The starting design is a 65-residue minibinder that lies along its target, a MarR-family DNA-binding transcriptional regulator from Balneolaceae. All structures and binding effects here are computed estimates that would need confirming by experiment.

Target sequence: MSTATATATDQNIWQELRDNICETEVWLRTTLKDFLEEYGITQQQFNILRILRDANNEPMSTKEIKAKMIDKNSDASRLVDRLVDKELVRKRQSPEDGRLIQVFINYEGIKLLAKIDDKLHELDDQFELLSEDEAEQLNALLEKVRV

Starting design: SSEQEEEDIELERALVRIYYKLEVKKYNGEKPSDEEREKAQKLIQAGENNPKFAEIIKDIRKLLQ

Predicted starting complex, target first:
């Protein structure tokens, strides 16, 4: 029989890993949520703005946006409509196929991302406690467990 | 929506695209290429009489300095 003191944590290293990943995700999500409230958008709305910008503002359908989101269960159409209401993105029917919706970021949206990115750099200071090598290894390990 | 509205949407998209490209170059300490300058000038000319684009055009002009 293993000792209770030494083995309670060691024997359940996989549970500890799961708990640490979950705790880190909650910390990050909460930190980003509180930060983004100042700018009047949610984390999922922020992610859509980034997806549109990173696509070099090529028109994207809501289906294409959803495919690039971390949370695949998100309602990309509703999130886009909220961003249109906030005047951060534009939505139109495709001129080539009127059944398709095209989405792109507007000037106010790109300016908002620039302000957020400046501040977000400061939030990333916590991740810079890791070396670049450590960050690369952690990214690879996290990706490995999701296959 | 009208043909003019569609033309304005395409112009807006192109203005935002060139603005972001120039902004990234400025952040990286790089100067715009001749091709980028020419494209930006054409887009500015197309939109300079539309008040909707006044602010982004002002900022693009600053990035071209």

The binder's first helix makes most of the contact. Its Glu6 and Glu10 form salt bridges with the target's Arg92, and its Glu12 with the target's Arg90, while its Ile9 and Arg13 rest against target Phe104. Further along, binder Val16, Tyr19 and Tyr20 gather around target Ile110, and binder Arg17 reaches target Asn56 and Glu58. From the third helix, Glu55, Ile56 and Asp59 meet the target's Tyr107. Each step mutates the best design so far, initially this one, and is compared with it.

Q: Is the Arg13Ile variant predicted to bind the target less well than the starting design?

A: No, it is predicted to bind better, and becomes the best design so far. In the first helix, Arg13 hydrogen-bonds to the backbone of target Asn57 and leans on target Pro59 and Phe104, but holds its positive charge near target Arg92. Isoleucine gives up the hydrogen bond and keeps the nonpolar contacts, probably suiting this patch because it covers it without repulsion. Nearby, binder Glu12 gains contact with Phe104, while binder Glu6 loses its salt bridge.

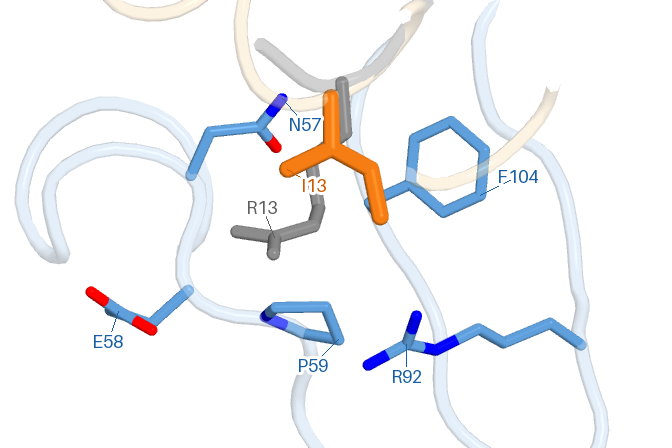
Arg13Ile near target Asn57, Pro59, Arg92 and Phe104, with the old side chain gray, the new one orange and target residues blue. Only one of the repeated predictions is pictured each time, with dashes for its possible hydrogen bonds; the text counts only contacts that most of the models share.

Q: Should we expect Arg17Tyr/Tyr19Phe/Ile56Phe to bind less or more avidly than the best design so far?

A: Less avidly, so it is set aside. Tyr17 still touches target Asn56, but lacks arginine's hydrogen bond to that backbone and its salt bridge with target Glu58. Phe19 keeps target Ile110 and loses target Tyr107, while Phe56 touches both. The lost polar contacts may matter, but the mutations cannot be judged separately.

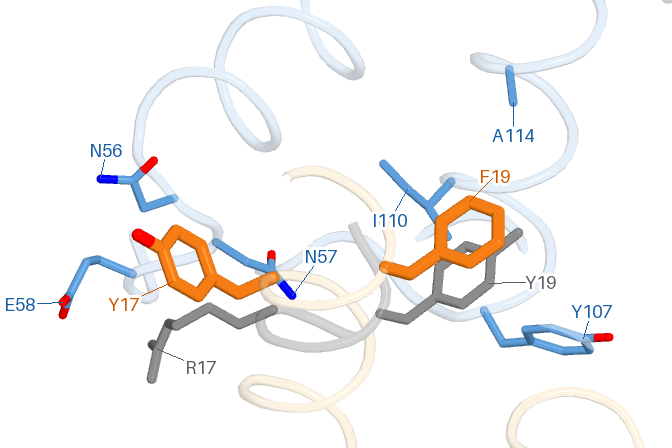
Arg17Tyr and Tyr19Phe with target Asn56, Glu58, Tyr107 and Ile110.

Q: Could Glu12Lys/Ile13Val/Glu55Arg cost the binder some of its grip?

A: Yes, the predicted grip loosens greatly. No reliable bound arrangement emerges, so the new contacts are unknown. Glu12 had paired with target Arg90 and Glu55 with target Lys111, so both reversals could replace attraction with repulsion. Valine also offers less surface to target Pro59 and Phe104.

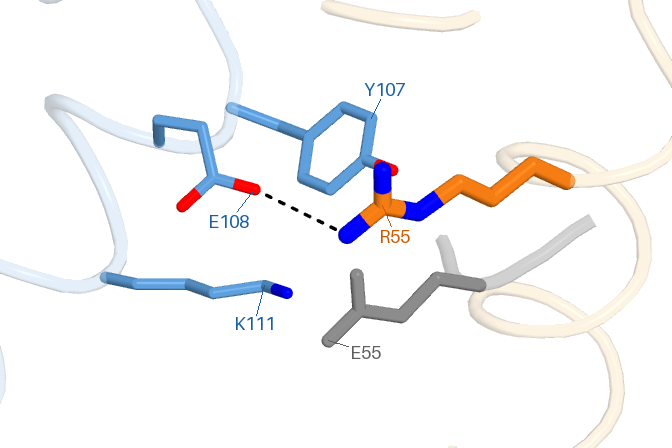
Glu55Arg with target Tyr107, Glu108 and Lys111.

Q: Would Tyr19Trp/Tyr20Trp/Tyr27Arg help or hurt the interaction?

A: It is predicted to help, and all three mutations are carried forward alongside Ile13. Trp19 keeps tyrosine's contacts with target Tyr107 and Ile110, adds a hydrogen bond to Tyr107, and extends to target Lys111 and Ala114. Trp20 keeps target Arg53 and Ile110 and also reaches Ala114. Where Tyr27 had no lasting partner, Arg27 touches Ala114, hydrogen-bonds to its backbone and forms a salt bridge with target Asp118. Broader rings and a complementary charge plausibly let the first helix engage more of this target helix.

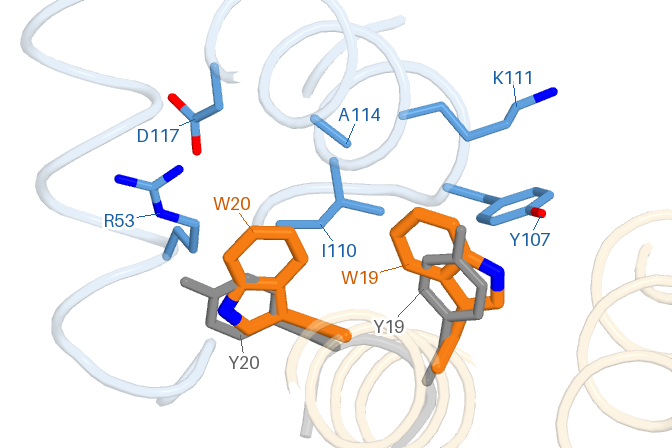
Tyr19Trp and Tyr20Trp with target Arg53, Tyr107, Ile110, Lys111 and Ala114.

Q: Does the Trp19Tyr variant bind less well than the best design so far?

A: No, about as well in the prediction, and Trp19 stays. Tyrosine gives up the hydrogen bond and the reach to target Lys111 and Ala114, yet still covers target Tyr107 and Ile110. This suggests that the previous gain owes more to Trp20, Arg27 or both.

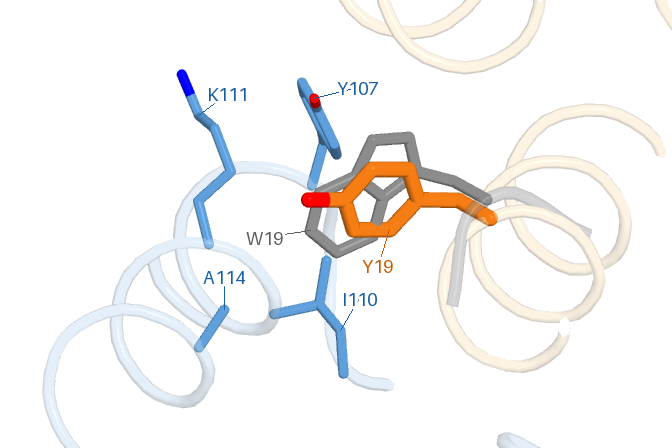
Trp19Tyr with target Tyr107, Ile110, Lys111 and Ala114.

Q: Would you expect Lys52Arg to bind less or more avidly?

A: About equally avidly, by the computed estimate, so Lys52 remains. This third-helix residue sits near the target's Arg90, and arginine leaves the same like charges side by side.

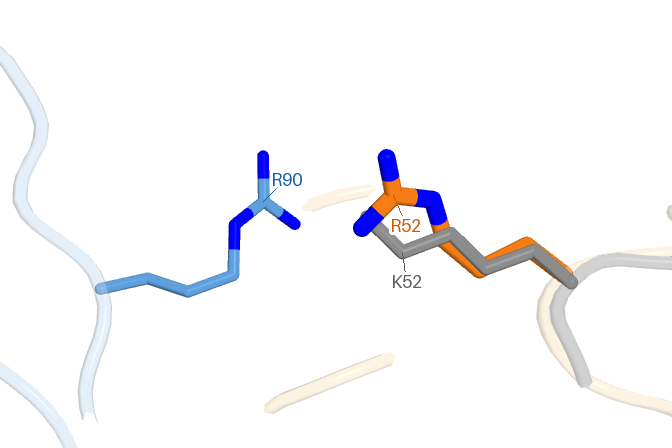
Lys52Arg beside target Arg90.

Q: Could Lys52Glu loosen the binder's grip?

A: No, the modelled grip stays much as before, and the mutation is not kept. Glutamate removes the positive charge near target Arg90 but finds no stable partner. The repulsion it relieves is probably minor.

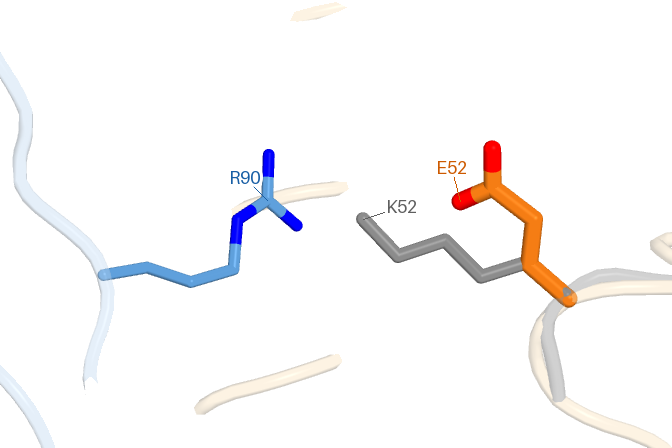
Lys52Glu beside target Arg90.

Q: Would Glu6Arg/Lys52Tyr/Glu55Gly help or hurt?

A: Neither, really, in the prediction, so the design is unchanged. Glu6 only grazes target Pro95, and Arg6 makes no persistent contact. Tyr52 just brushes target Arg90. Gly55 loses the salt bridge with target Lys111 and most contact with target Tyr107, but also removes a negative charge near target Glu108. These positions appear peripheral.

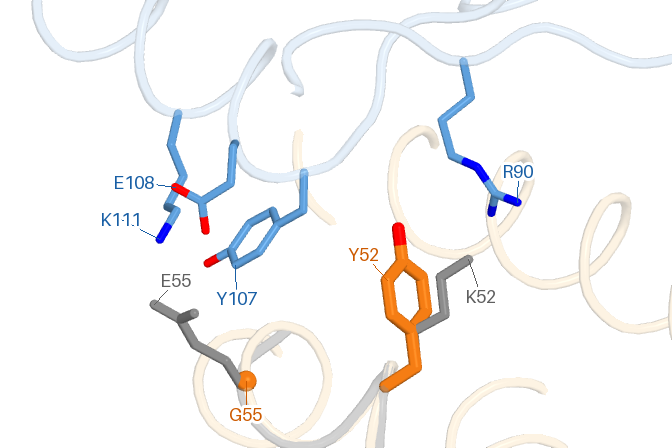
Glu55Gly and Lys52Tyr with target Arg90, Tyr107, Glu108 and Lys111.

Q: Does the Glu55Ile variant bind less well than the best design so far?

A: No, it is predicted to bind about as well, and Glu55 stays. Isoleucine only skims target Tyr107 and cannot pair with target Lys111. Glutamate's attraction to that lysine may be offset by repulsion from target Glu108, leaving little to lose.

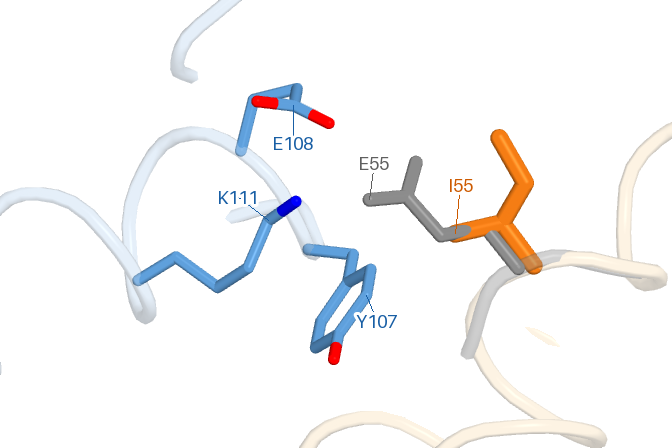
Glu55Ile with target Tyr107, Glu108 and Lys111.

Q: Is Arg27Lys expected to bind less or more avidly?

A: About equally avidly, so Arg27 is retained. Lysine has less contact with target Ala114, but preserves the hydrogen bond to its backbone and the salt bridge with target Asp118. Either long, positive side chain seems to serve.

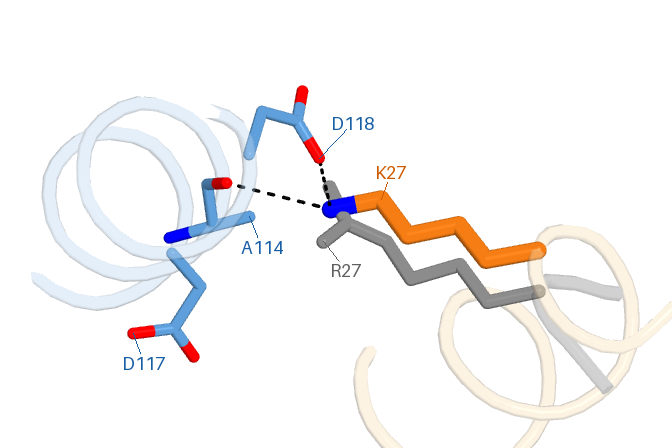
Arg27Lys with target Ala114, Asp117 and Asp118.

Q: Could Glu6Phe/Ile9Trp/Ile13Val cost the binder some grip?

A: Yes, the predicted grip loosens, and the variant is dropped. Phe6 settles against target Arg92 and Pro95, and Trp9 adds target Arg90 and Lys91 to isoleucine's contacts with Arg92 and Phe104. However, Val13 loses the contact Ile13 now makes with target Asn57, and binder Arg17 loses its salt bridge with target Glu58. The added bulk may disturb the helix's seating, or valine may be too short; touching more residues does not ensure a better fit.

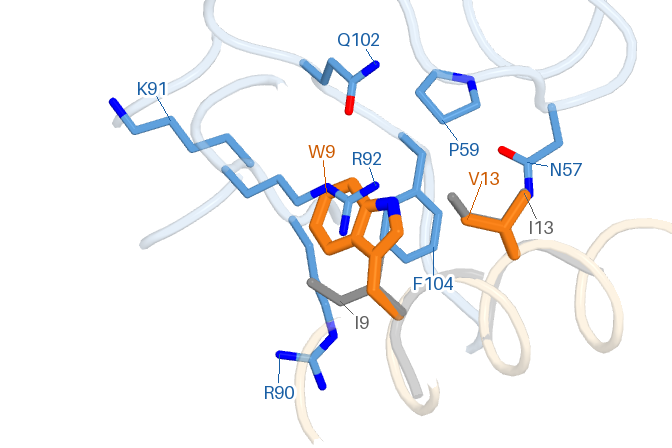
Ile9Trp and Ile13Val with target Asn57, Pro59, Arg90, Lys91, Arg92 and Phe104.

Q: Would Glu10Trp/Val16Leu/Trp19Ile help or hurt?

A: It is predicted to hurt badly. Trp10 forfeits the salt bridge with target Arg92 and finds nothing in return. Leu16 touches the same target residues as valine: Asn106, Tyr107 and Ile110. Ile19 retains only Tyr107. Binder Glu12 and Ile13 both leave target Phe104, although binder Trp20 gains target Leu113 and binder Arg27 pairs with target Asp117. Perhaps the larger residue at 16 or the missing ring at 19 unsettles the helix.

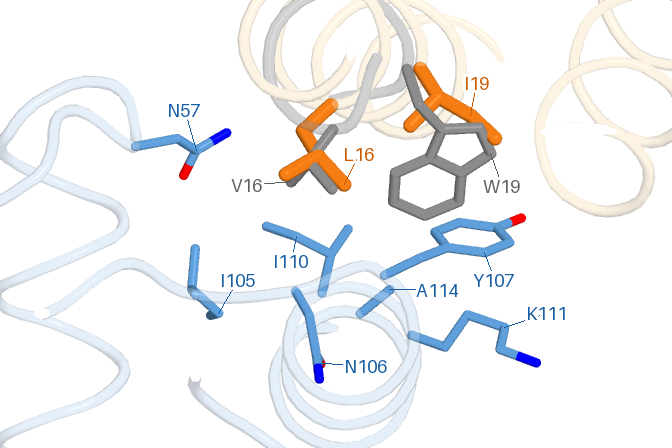
Val16Leu and Trp19Ile with target Asn106, Tyr107, Ile110, Lys111 and Ala114.

Q: Does the Glu12His/Trp20Leu/Arg27Tyr variant bind less well than the best design so far?

A: Yes, far less well in the prediction. His12 hydrogen-bonds to target Arg90 and the backbone of target Tyr107, but lacks the salt bridge. Leu20 trades target Ala114 for target Asn56, and Tyr27 loses its hold on Ala114 and target Asp118. Binder Ile9 also leaves target Arg92 and Phe104. Weakening both ends of the contact strip probably explains the drop.

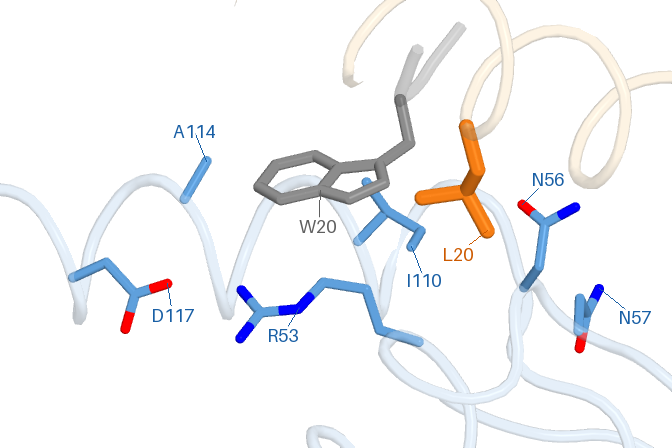
Trp20Leu with target Arg53, Asn56, Ile110 and Ala114.

Q: Should Glu12Ile/Ile56Glu/Asp59Glu bind less or more avidly?

A: Much less avidly, by prediction, and the complex is too uncertain to read contacts from. Isoleucine at 12 cannot pair with target Arg90. In the binder's third helix, Glu56 puts a charge where a nonpolar side chain met target Tyr107, and Glu59 lengthens the residue that hydrogen-bonded to that tyrosine. Any of these could contribute.

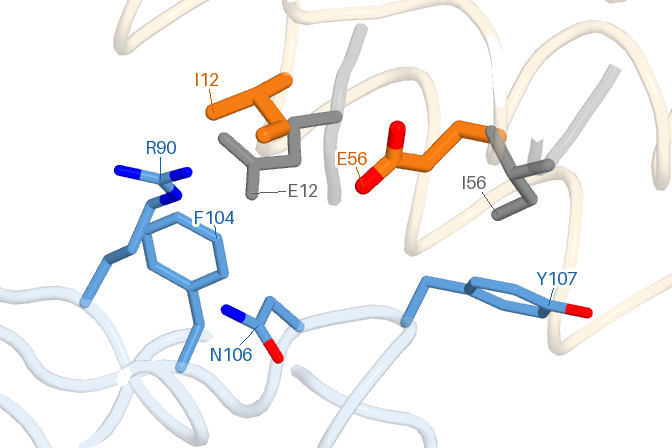
Glu12Ile and Ile56Glu with target Arg90, Phe104, Asn106 and Tyr107.

Q: Could Arg17Lys weaken the binder's grip?

A: No, the computed grip is about the same, and Arg17 stays. Lysine keeps the contact with target Asn56 and the salt bridge with target Glu58. It loses the backbone hydrogen bond, which therefore seems dispensable while the other contacts remain.

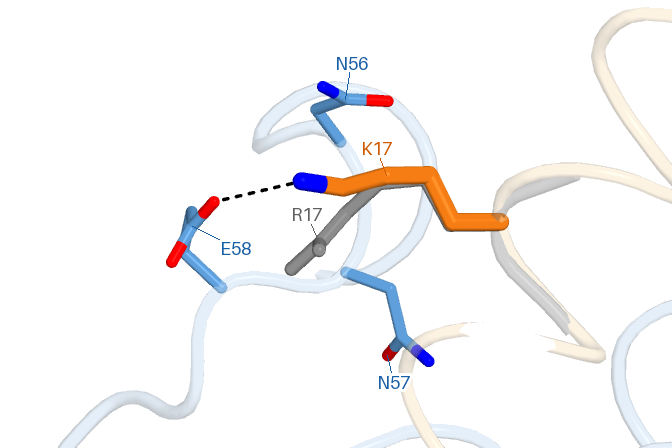
Arg17Lys with target Asn56, Asn57 and Glu58.

Q: Would Glu10Arg/Arg17Gln/Glu55Arg help or hurt?

A: Neither, in the prediction, and none is kept. The salt bridges with target Arg92, Glu58 and Lys111 all disappear, so none looks essential. Arg10 has no lasting partner, and Arg55 only brushes target Tyr107 and Glu108. Gln17 preserves the hydrogen bond to target Asn56, so position 17 may need just one of its polar contacts. Tolerance of Arg55 here also points toward positions 12 and 13 in the earlier Glu12Lys/Ile13Val/Glu55Arg result.

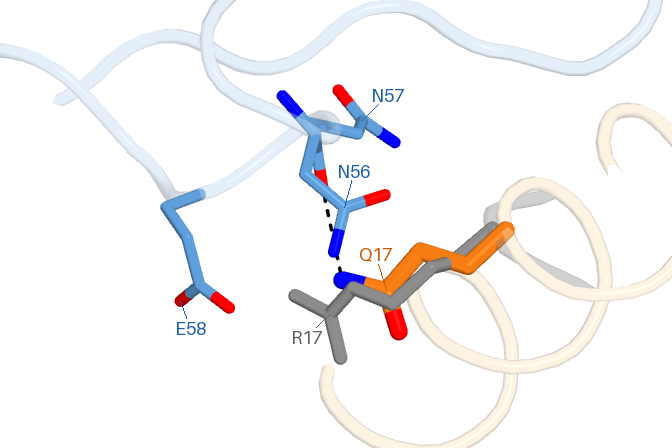
Arg17Gln with target Asn56, Asn57 and Glu58.

Q: Does the Glu12Asp/Arg27Asn/Ile56Trp variant bind less well than the best design so far?

A: Yes, it is predicted to bind far less well. Asp12 still pairs with target Arg90 and Trp56 still meets target Tyr107, but Asn27 loses target Ala114 and Asp118. The binder shifts, pulling its Val16 off target Asn106 and Tyr107 and bringing its Arg17 near target Arg92. A shorter acid, a lost anchor or a bulky ring could each drive that movement.

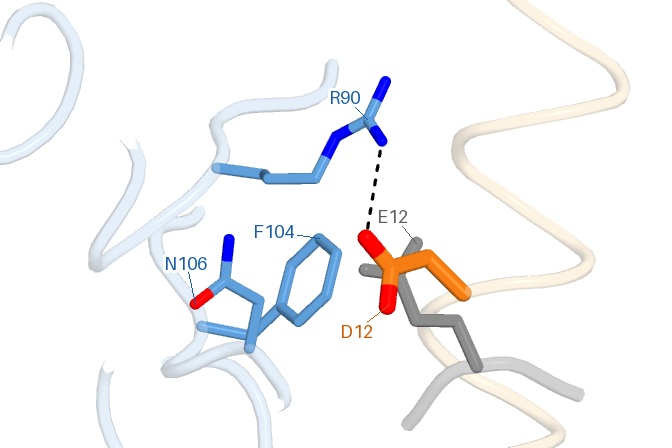
Glu12Asp with target Arg90, Phe104 and Asn106.

Q: Is Glu10Gln/Ile13Asp/Trp20Tyr expected to bind less or more avidly?

A: Far less avidly, with no dependable placement on the target. Gln10 removes the charge that paired with target Arg92, and Tyr20 shrinks the ring that reached target Ala114. Since position 10 tolerated arginine and the starting design had Tyr20, the likeliest cause is Asp13, which would put a charge against the target's nonpolar Pro59 and Phe104.

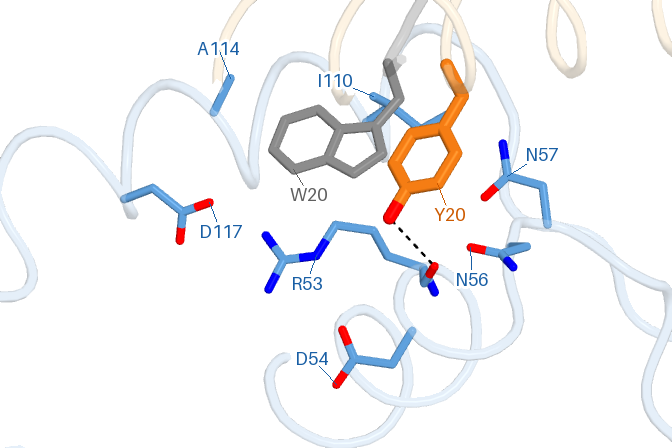
Trp20Tyr with target Arg53, Asn56, Ile110 and Ala114.

The best design overall carries Arg13Ile/Tyr19Trp/Tyr20Trp/Tyr27Arg. It is predicted to bind far better than the starting design, and its interface is modelled with confidence.

Final design: SSEQEEEDIELEIALVRIWWKLEVKKRNGEKPSDEEREKAQKLIQAGENNPKFAEIIKDIRKLLQ

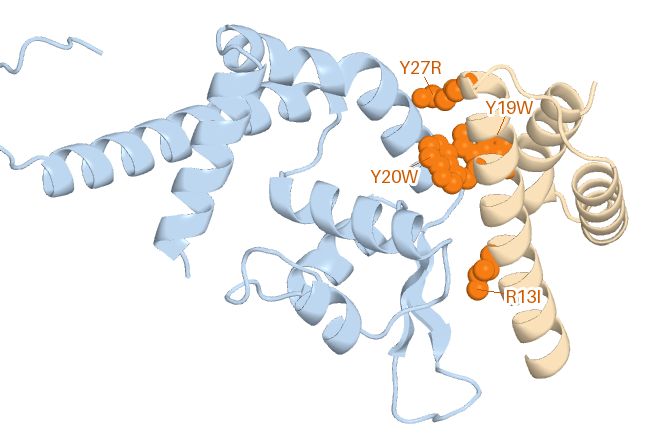
The final complex, with the target pale blue, the binder pale orange and the side chains that differ from the start as orange spheres.

For this target, the predictions favor a first helix with a nonpolar middle and complementary charges on either side. The clearest preference is isoleucine at binder position 13, against target Pro59 and Phe104. Evidence from combined mutations supports keeping Ile9 and Val16 compact, Glu12 paired with target Arg90, and Trp20 across target Arg53, Ile110 and Ala114. Position 19 takes tryptophan or tyrosine beside target Tyr107, position 27 takes arginine or lysine for target Asp118, and position 17 accepts arginine, lysine or glutamine near target Asn56.

In the third helix, Ile56 and Asp59 are best left against target Tyr107, while positions 52 and 55 are forgiving, as 6 and 10 appear to be in the first. The predictions discourage a charge at 13, replacing Glu12, losing the positive charge at 27, small aliphatic residues at 19 or 20, and extra bulk at 9, 16 or 56. Apart from arginine at 13, these warnings rest on several mutations made together, so each is an inference.